# Mutating a minibinder against toxin RelG

The target is the bacterial toxin RelG.

Target sequence: MSYTLIYSEQSLRQLKKLDKAVSTRIRKYLRKIESLEEPRYRGKALSQNLRGFWRYRVGDYRILCEIDDNKLIIVAIDIEHRKKIYKK

Starting binder sequence: NNYGDQPITPEQAKIILGLVEEAMKENPDVPSPRGPILSIIERGGSLREVVRYLEKVVEHKEEDPEDPSDPAEARALKRLIRELKRRLLQ

Predicted complex (target, then binder):
Amino acid sequence: MSYTLIYSEQSLRQLKKLDKAVSTRIRKYLRKIESLEEPRYRGKALSQNLRGFWRYRVGDYRILCEIDDNKLIIVAIDIEHRKKIYKK
Amino acid sequence: NNYGDQPITPEQAKIILGLVEEAMKENPDVPSPRGPILSIIERGGSLREVVRYLEKVVEHKEEDPEDPSDPAEARALKRLIRELKRRLLQ
């Protein structure tokens, strides 16, 4: 089966605010996820009980996605940067 | 029959999910495969599909340039695959 990647309005706004190199890197990674027969071959479940929500890592960024197996879509919902805390 | 194309029975599902739970306790840093496995079972999926999913996870995480698995993650998933094959084929 093949999924289609969709960016939410929020994630598009977040990508436009990012450095172009970072935005390109995130987009490239998510297109790789889109190409997989199963997007959950990578990334981590957001919760053990939330099978539709998946999180991917690209550098210091985390991308929250909603995966809909009925519509075969992956929605990139939120892109978050966490400041590095060298002690954690 | 060990070719596993038949839908997972409720008894098999209990065993599978128990093994996943045990693997998560012993390897807390390993991303849990519980959600995708549950989805396979609920869709009437087979043991072969669960094993294939886990084998693909191992393969794709080893190839991931942004978030590659460490050796402990790979070992935990491979052990889970082996246990599933052993227990459910008997």

All structures and binding effects described here are computed, not measured.

## Helix 2, helix 3 and the following loop

Round 1 applies L38K + R43N, written here as L38→K + R43→N, to the starting design, which is the first reference for comparison. In binder helix 2, L38 grazes target R51, and R43 has no stable partner. After these mutations, the predicted affinity is lower, and the reference stays. K38 finds no lasting contact, N43 only brushes R51, and binder P36 comes off target R40. A lysine near R51 may be electrostatically unfavorable, but the two mutations cannot be judged separately.

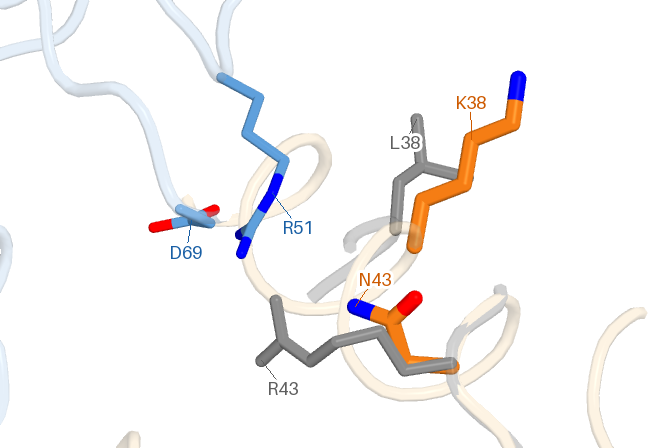
Binder L38→K + R43→N near target R51 and D69, with old side chains gray, new ones orange and target residues blue. The close-ups each come from a single predicted structure, whose polar contacts are dashed; a bond that most other predictions lack is treated as absent in the text.

Round 2 tests P31→E + H60→E. Binder P31, in helix 2, rests against target K44; H60, in helix 3, lies on target Y41 and hydrogen-bonds through its backbone to target R42. The likely effect is that modelled binding gets much weaker, so neither is kept. The variant cannot be placed reliably, leaving its contacts unknown. Losing the histidine ring on Y41 is a plausible cause, though either glutamate could contribute.

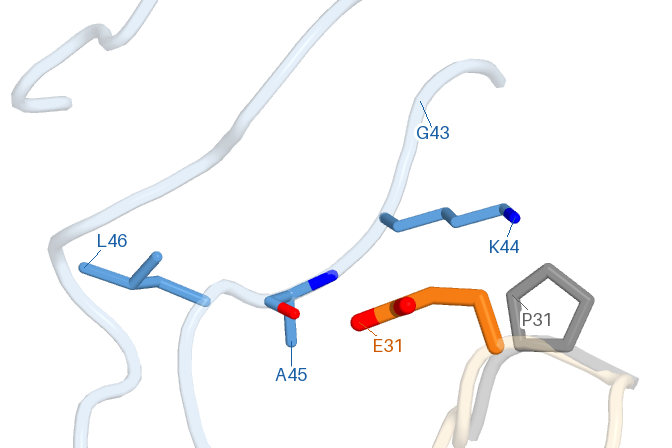
Binder P31→E near target G43, K44, A45 and L46, with the variant overlaid on the earlier design's pose.

Round 3 changes the binder by G35→Y + E63→Q. G35, in helix 2, lightly touches target R51, as E63, in helix 3, does target R42. What follows for predicted binding is essentially no net effect, and the reference stays. Y35 lies against target Q48 and R51 and hydrogen-bonds to the Q48 backbone, while Q63 remains marginal. The added contacts do not explain the flat result.

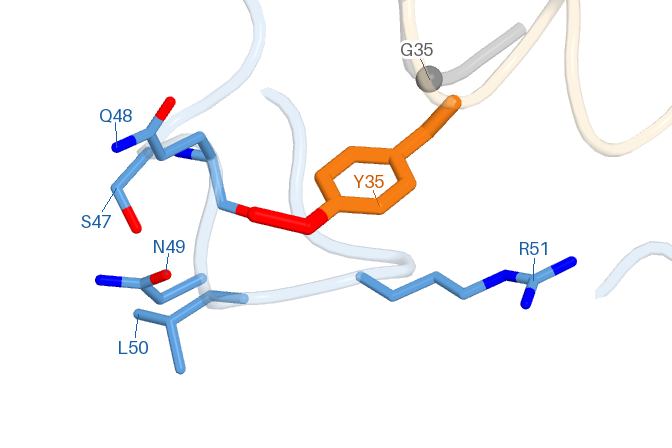
Binder G35→Y beside the target stretch from S47 to R51.

Round 4 tests D64→I in the loop after helix 3. Binder D64 sits against target Y29 and R42, with a hydrogen bond to the tyrosine and a salt bridge to the arginine. This change sharply decreases the computed affinity and is dropped. No trustworthy bound arrangement emerges. Isoleucine can make neither polar interaction, which suggests that the carboxylate anchors this loop.

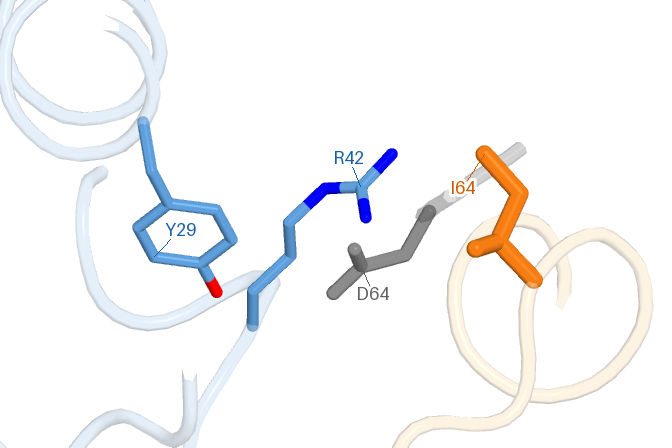
Binder D64→I with target Y29 and R42.

## Around target R40, R51 and W54

Round 5 tests P36→M in helix 2, where the proline nestles against target R40 and W54. Note on this mutation: it weakens predicted affinity and is not kept. M36 still reaches R40 but leaves W54, and binder Y53 loses its packing with target E38 and its hydrogen bond to the R40 backbone. The compact proline ring probably fits the tryptophan better than a long, flexible chain does.

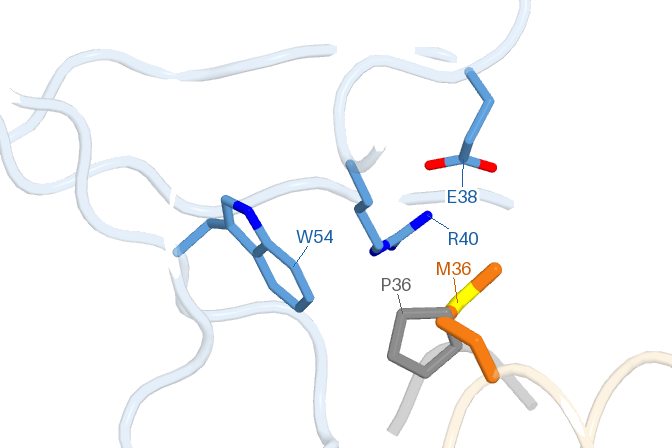
Binder P36→M with target E38, R40 and W54.

Round 6 tests P33→Q + Y53→F. Binder P33, in helix 2, has no consistent target contact; Y53, in helix 3, lies against target E38 and Y41 and hydrogen-bonds to the R40 backbone. After these mutations, the predicted affinity is higher, and the variant becomes the reference. F53 keeps the packing without the hydrogen bond, and Q33 gains no partner. The hydroxyl thus seems dispensable, but the gain could come from the less polar ring, from removing a proline from helix 2, or from both.

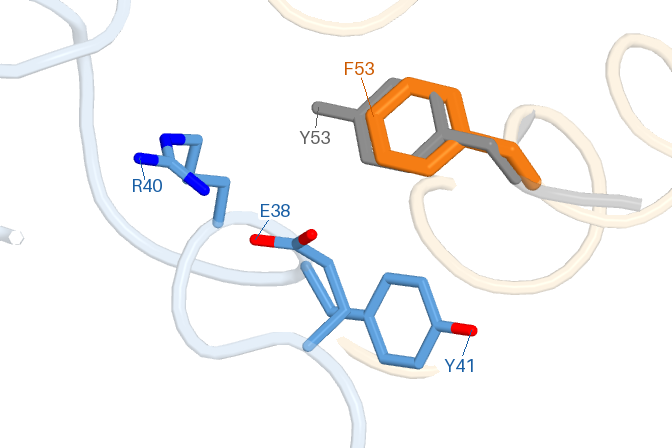
Binder Y53→F with target E38, R40 and Y41.

Round 7 tests S39→F in helix 2, where the serine just reaches target R51. The expected effect is that binding gets weaker, so serine stays. F39 now presses against target D69. A bulky hydrophobic ring beside a carboxylate may displace water without offering a polar partner in return.

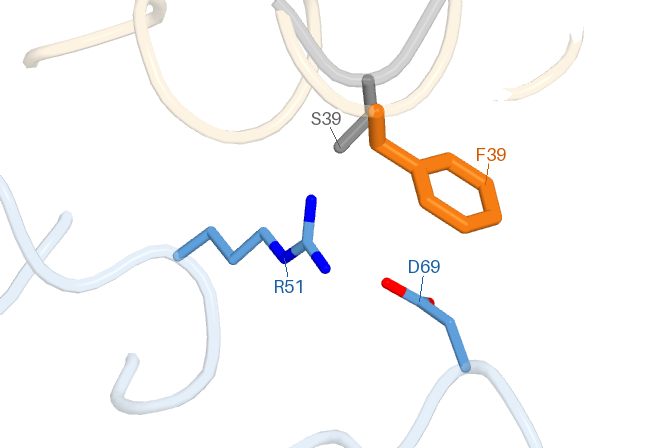
Binder S39→F with target R51 and D69.

Round 8 changes binder helix 2 by P36→E + E42→H. P36 contacts target R40 and W54, and E42 forms a salt bridge with target R51. What follows is predicted impairment of binding, and both are dropped. E36 takes over the bridge to R51 but leaves W54 and approaches the like-charged target E38, while H42 disengages. Binder F53 comes off E38; binder S69 and D70 gain polar contacts with target K44, which also comes close to the positive binder K61. As with methionine at position 36, losing the proline's fit on W54 may matter, though H42 could share the cost.

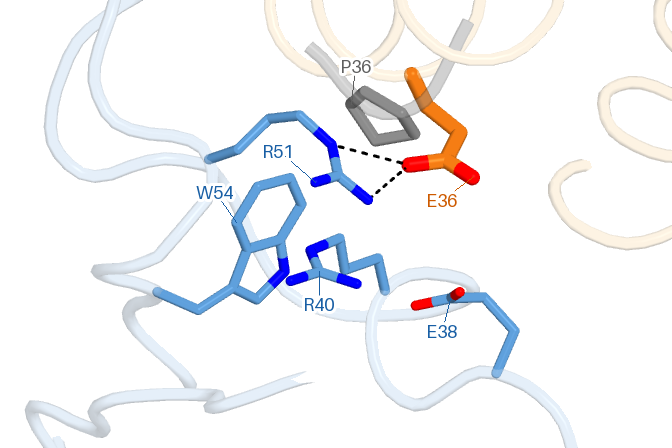
Binder P36→E with target E38, R40, R51 and W54.

## Helix 3 through to helix 4

Round 9 tests R52→A in helix 3, where the arginine forms a salt bridge with target E37. Within the binder, this change does not appreciably alter the modelled affinity, and the reference keeps R52. A52 has no lasting contact with the target. The bridge apparently adds little, as is common for charge pairs that compete with water.

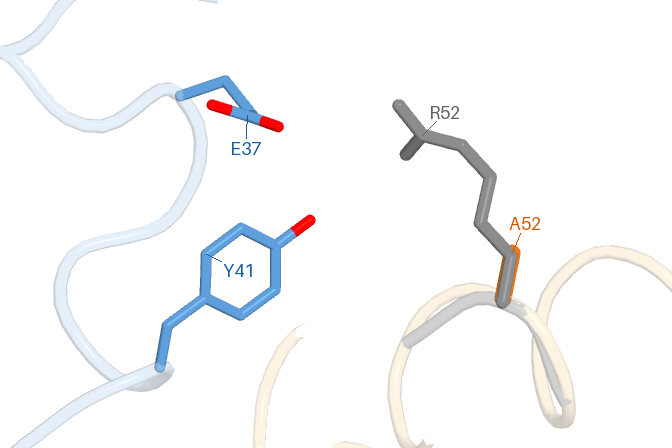
Binder R52→A with target E37 and Y41.

Round 10 tests K56→L + P68→W. Binder K56, in helix 3, leans on target Y41, while loop residue P68 has no regular partner. Note on this pair: it weakens computed affinity and is not kept. L56 still meets Y41, and W68 only skims target R57. Binder S32 gains contacts with target A45 and W54, and binder E63 bridges to target R42, but binder D64 loses its hold on target Y29 and its packing with R42. Disturbing D64 may outweigh the gains; which mutation does so is unresolved.

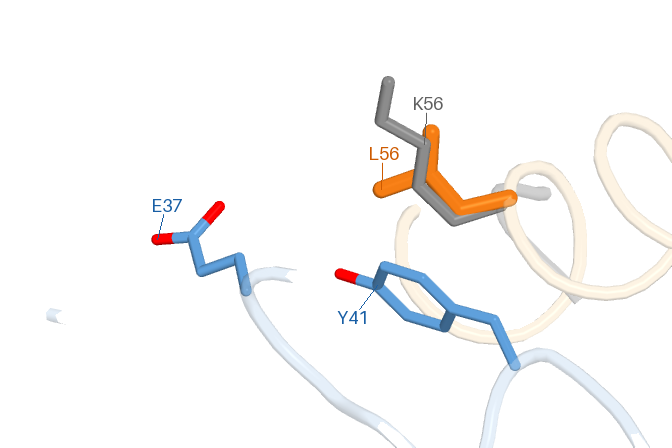
Binder K56→L with target E37 and Y41.

Round 11 tests D70→N in helix 4, where the aspartate makes no sustained target contact. After this mutation, the predicted affinity is higher, and N70 joins the reference. N70 has no partner either, but contacts shift elsewhere. Binder L38 settles against target R51, and binder H60 reaches target L36 and trades its backbone hydrogen bond to target R42 for a side-chain one. Binder K61 loses its bond to the target G43 backbone. The benefit is presumably indirect, perhaps through reduced negative charge or a changed conformation near the loop.

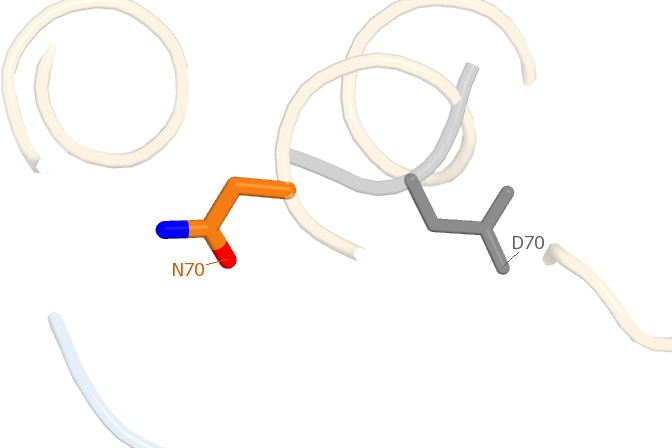
Binder D70→N, with no target residue near enough to be drawn.

## Along target Y41 to Q48 and the Y29 patch

Round 12 tests P31→R in helix 2. In the current reference, this proline has no persistent target contact. The likely effect is that modelled binding gets stronger, and R31 is carried forward. It hydrogen-bonds to the backbone of target L46 and lies along Q48, despite nearing the positive target R55. Binder D29 and S32 now meet target K44, D29 with a salt bridge, while binder H60 loses its hydrogen bond to target R42. Arginine's reach and hydrogen-bond donors probably help seat this part of helix 2 on the target loop.

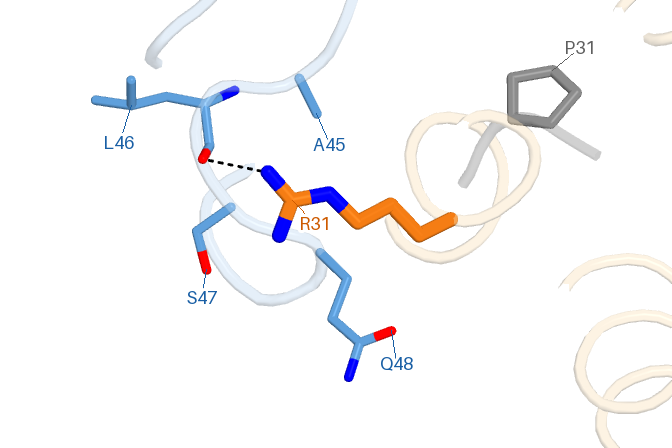
Binder P31→R near target A45, L46, S47 and Q48, with the old binder overlaid on the new pose.

Round 13 changes the binder by V57→F in helix 3, where the valine sits against target Y41. What follows for predicted binding is severe impairment, so valine stays. F57 touches target R40 as well as Y41, but binder P36 separates from target W54. The larger ring may wedge the surfaces apart where valine fits closely.

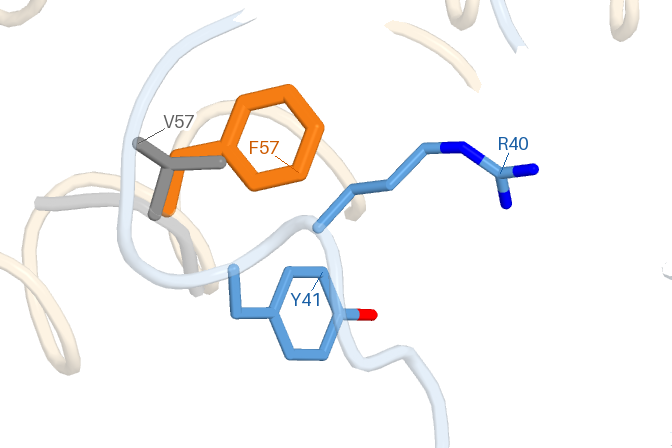
Binder V57→F with target R40 and Y41.

Round 14 tests E66→L in the binder loop. E66 lies against target Y29 and V58, forms a salt bridge with R25 and hydrogen-bonds to the G59 backbone. This change decreases the expected affinity and is dropped. L66 keeps the packing but neither polar interaction, while binder H60 and E63 gain polar contacts with target R42. The site appears to need a carboxylate as well as a carbon chain.

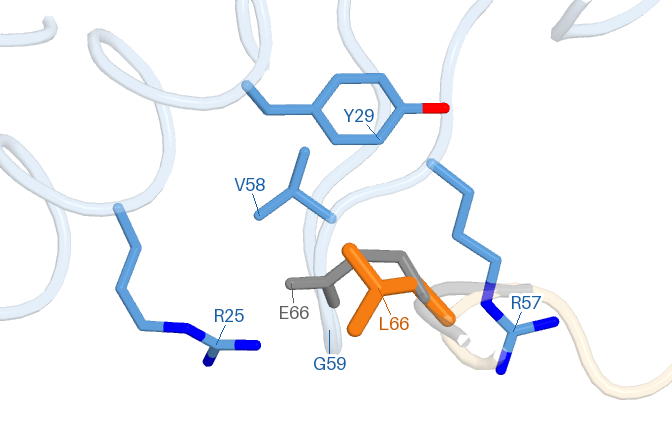
Binder E66→L with target R25, Y29, R57, V58 and G59.

Round 15 tests H60→P in helix 3, where the histidine now rests on target Y41 and R42. Note on this mutation: it greatly weakens predicted affinity and is not kept. P60 makes no lasting contact. Binder K61 loses its bond to target G43, present again in this reference, and binder D64 loses its Y29 hydrogen bond and R42 packing. New contacts join binder P36, D64 and D67 to target R40, K32 and Y29, respectively. Proline removes the imidazole and probably distorts the helix, shifting the loop. The large drop with the pair containing H60→E is also consistent with a need for histidine.

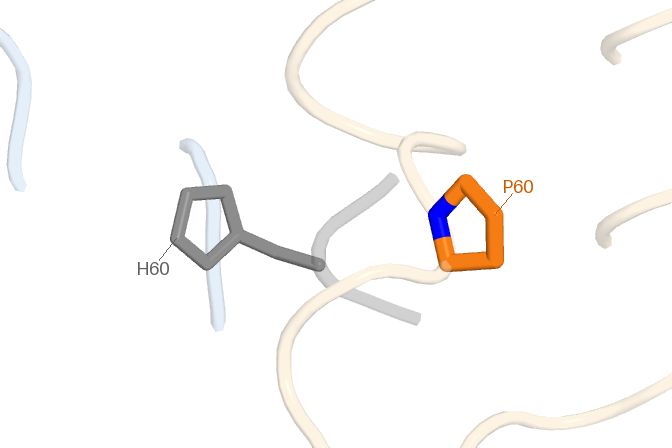
Binder H60→P, with the old binder overlaid on the new pose and no target residue near enough to be drawn.

Round 16 tests S32→D in helix 2. Binder S32 fits against target K44, A45 and W54 and hydrogen-bonds to the A45 backbone. After this mutation, the computed affinity is lower, and serine stays. D32 keeps the K44 and A45 contacts but loses W54; binder D29 stops packing against K44, and binder R31 loses its bond to target L46. A larger, charged group seems to fit poorly beside the tryptophan, even with a lysine nearby.

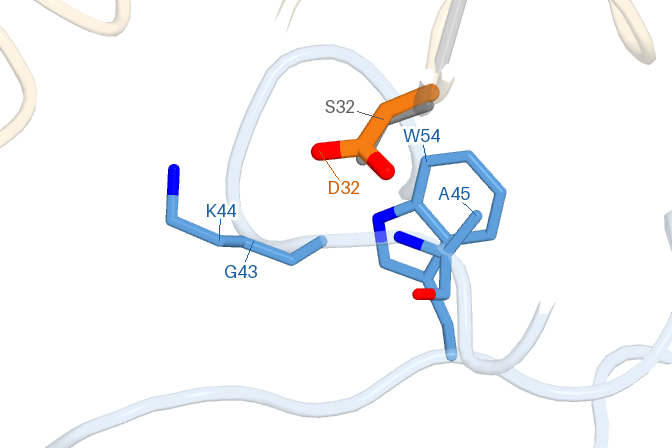
Binder S32→D with target G43, K44, A45 and W54.

## The whole interface

The best design carries P31→R + P33→Q + Y53→F + D70→N and is predicted to bind far better than the starting design.

Final binder sequence: NNYGDQPITPEQAKIILGLVEEAMKENPDVRSQRGPILSIIERGGSLREVVRFLEKVVEHKEEDPEDPSNPAEARALKRLIRELKRRLLQ

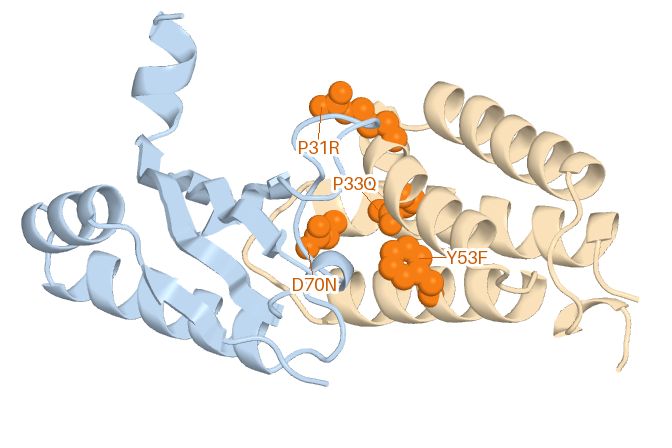
The final complex, with the target pale blue, the binder pale orange and side chains that differ from the start as orange spheres.

In binder helix 2, the predictions favor an arginine at 31 that reaches the target L46 backbone, compact S32 and P36 against target W54, and a small polar residue at 39. Acidic D29 and E42 pair with target K44 and R51, though neither is tested alone. In helix 3, an aromatic ring at 53, K56, a modestly sized hydrophobic residue at 57 and histidine at 60 gather around target Y41. In the loop, the predictions favor carboxylates at 64 and 66, facing target R25, Y29 and R42, while just beyond it neutral asparagine is preferred to aspartate at 70.

The predictions argue against bulky rings at binder positions 39 and 57, longer or acidic side chains beside target W54, proline at 60 and hydrophobic replacements for D64 or E66. A new contact is not expected to help much if it unseats these existing ones.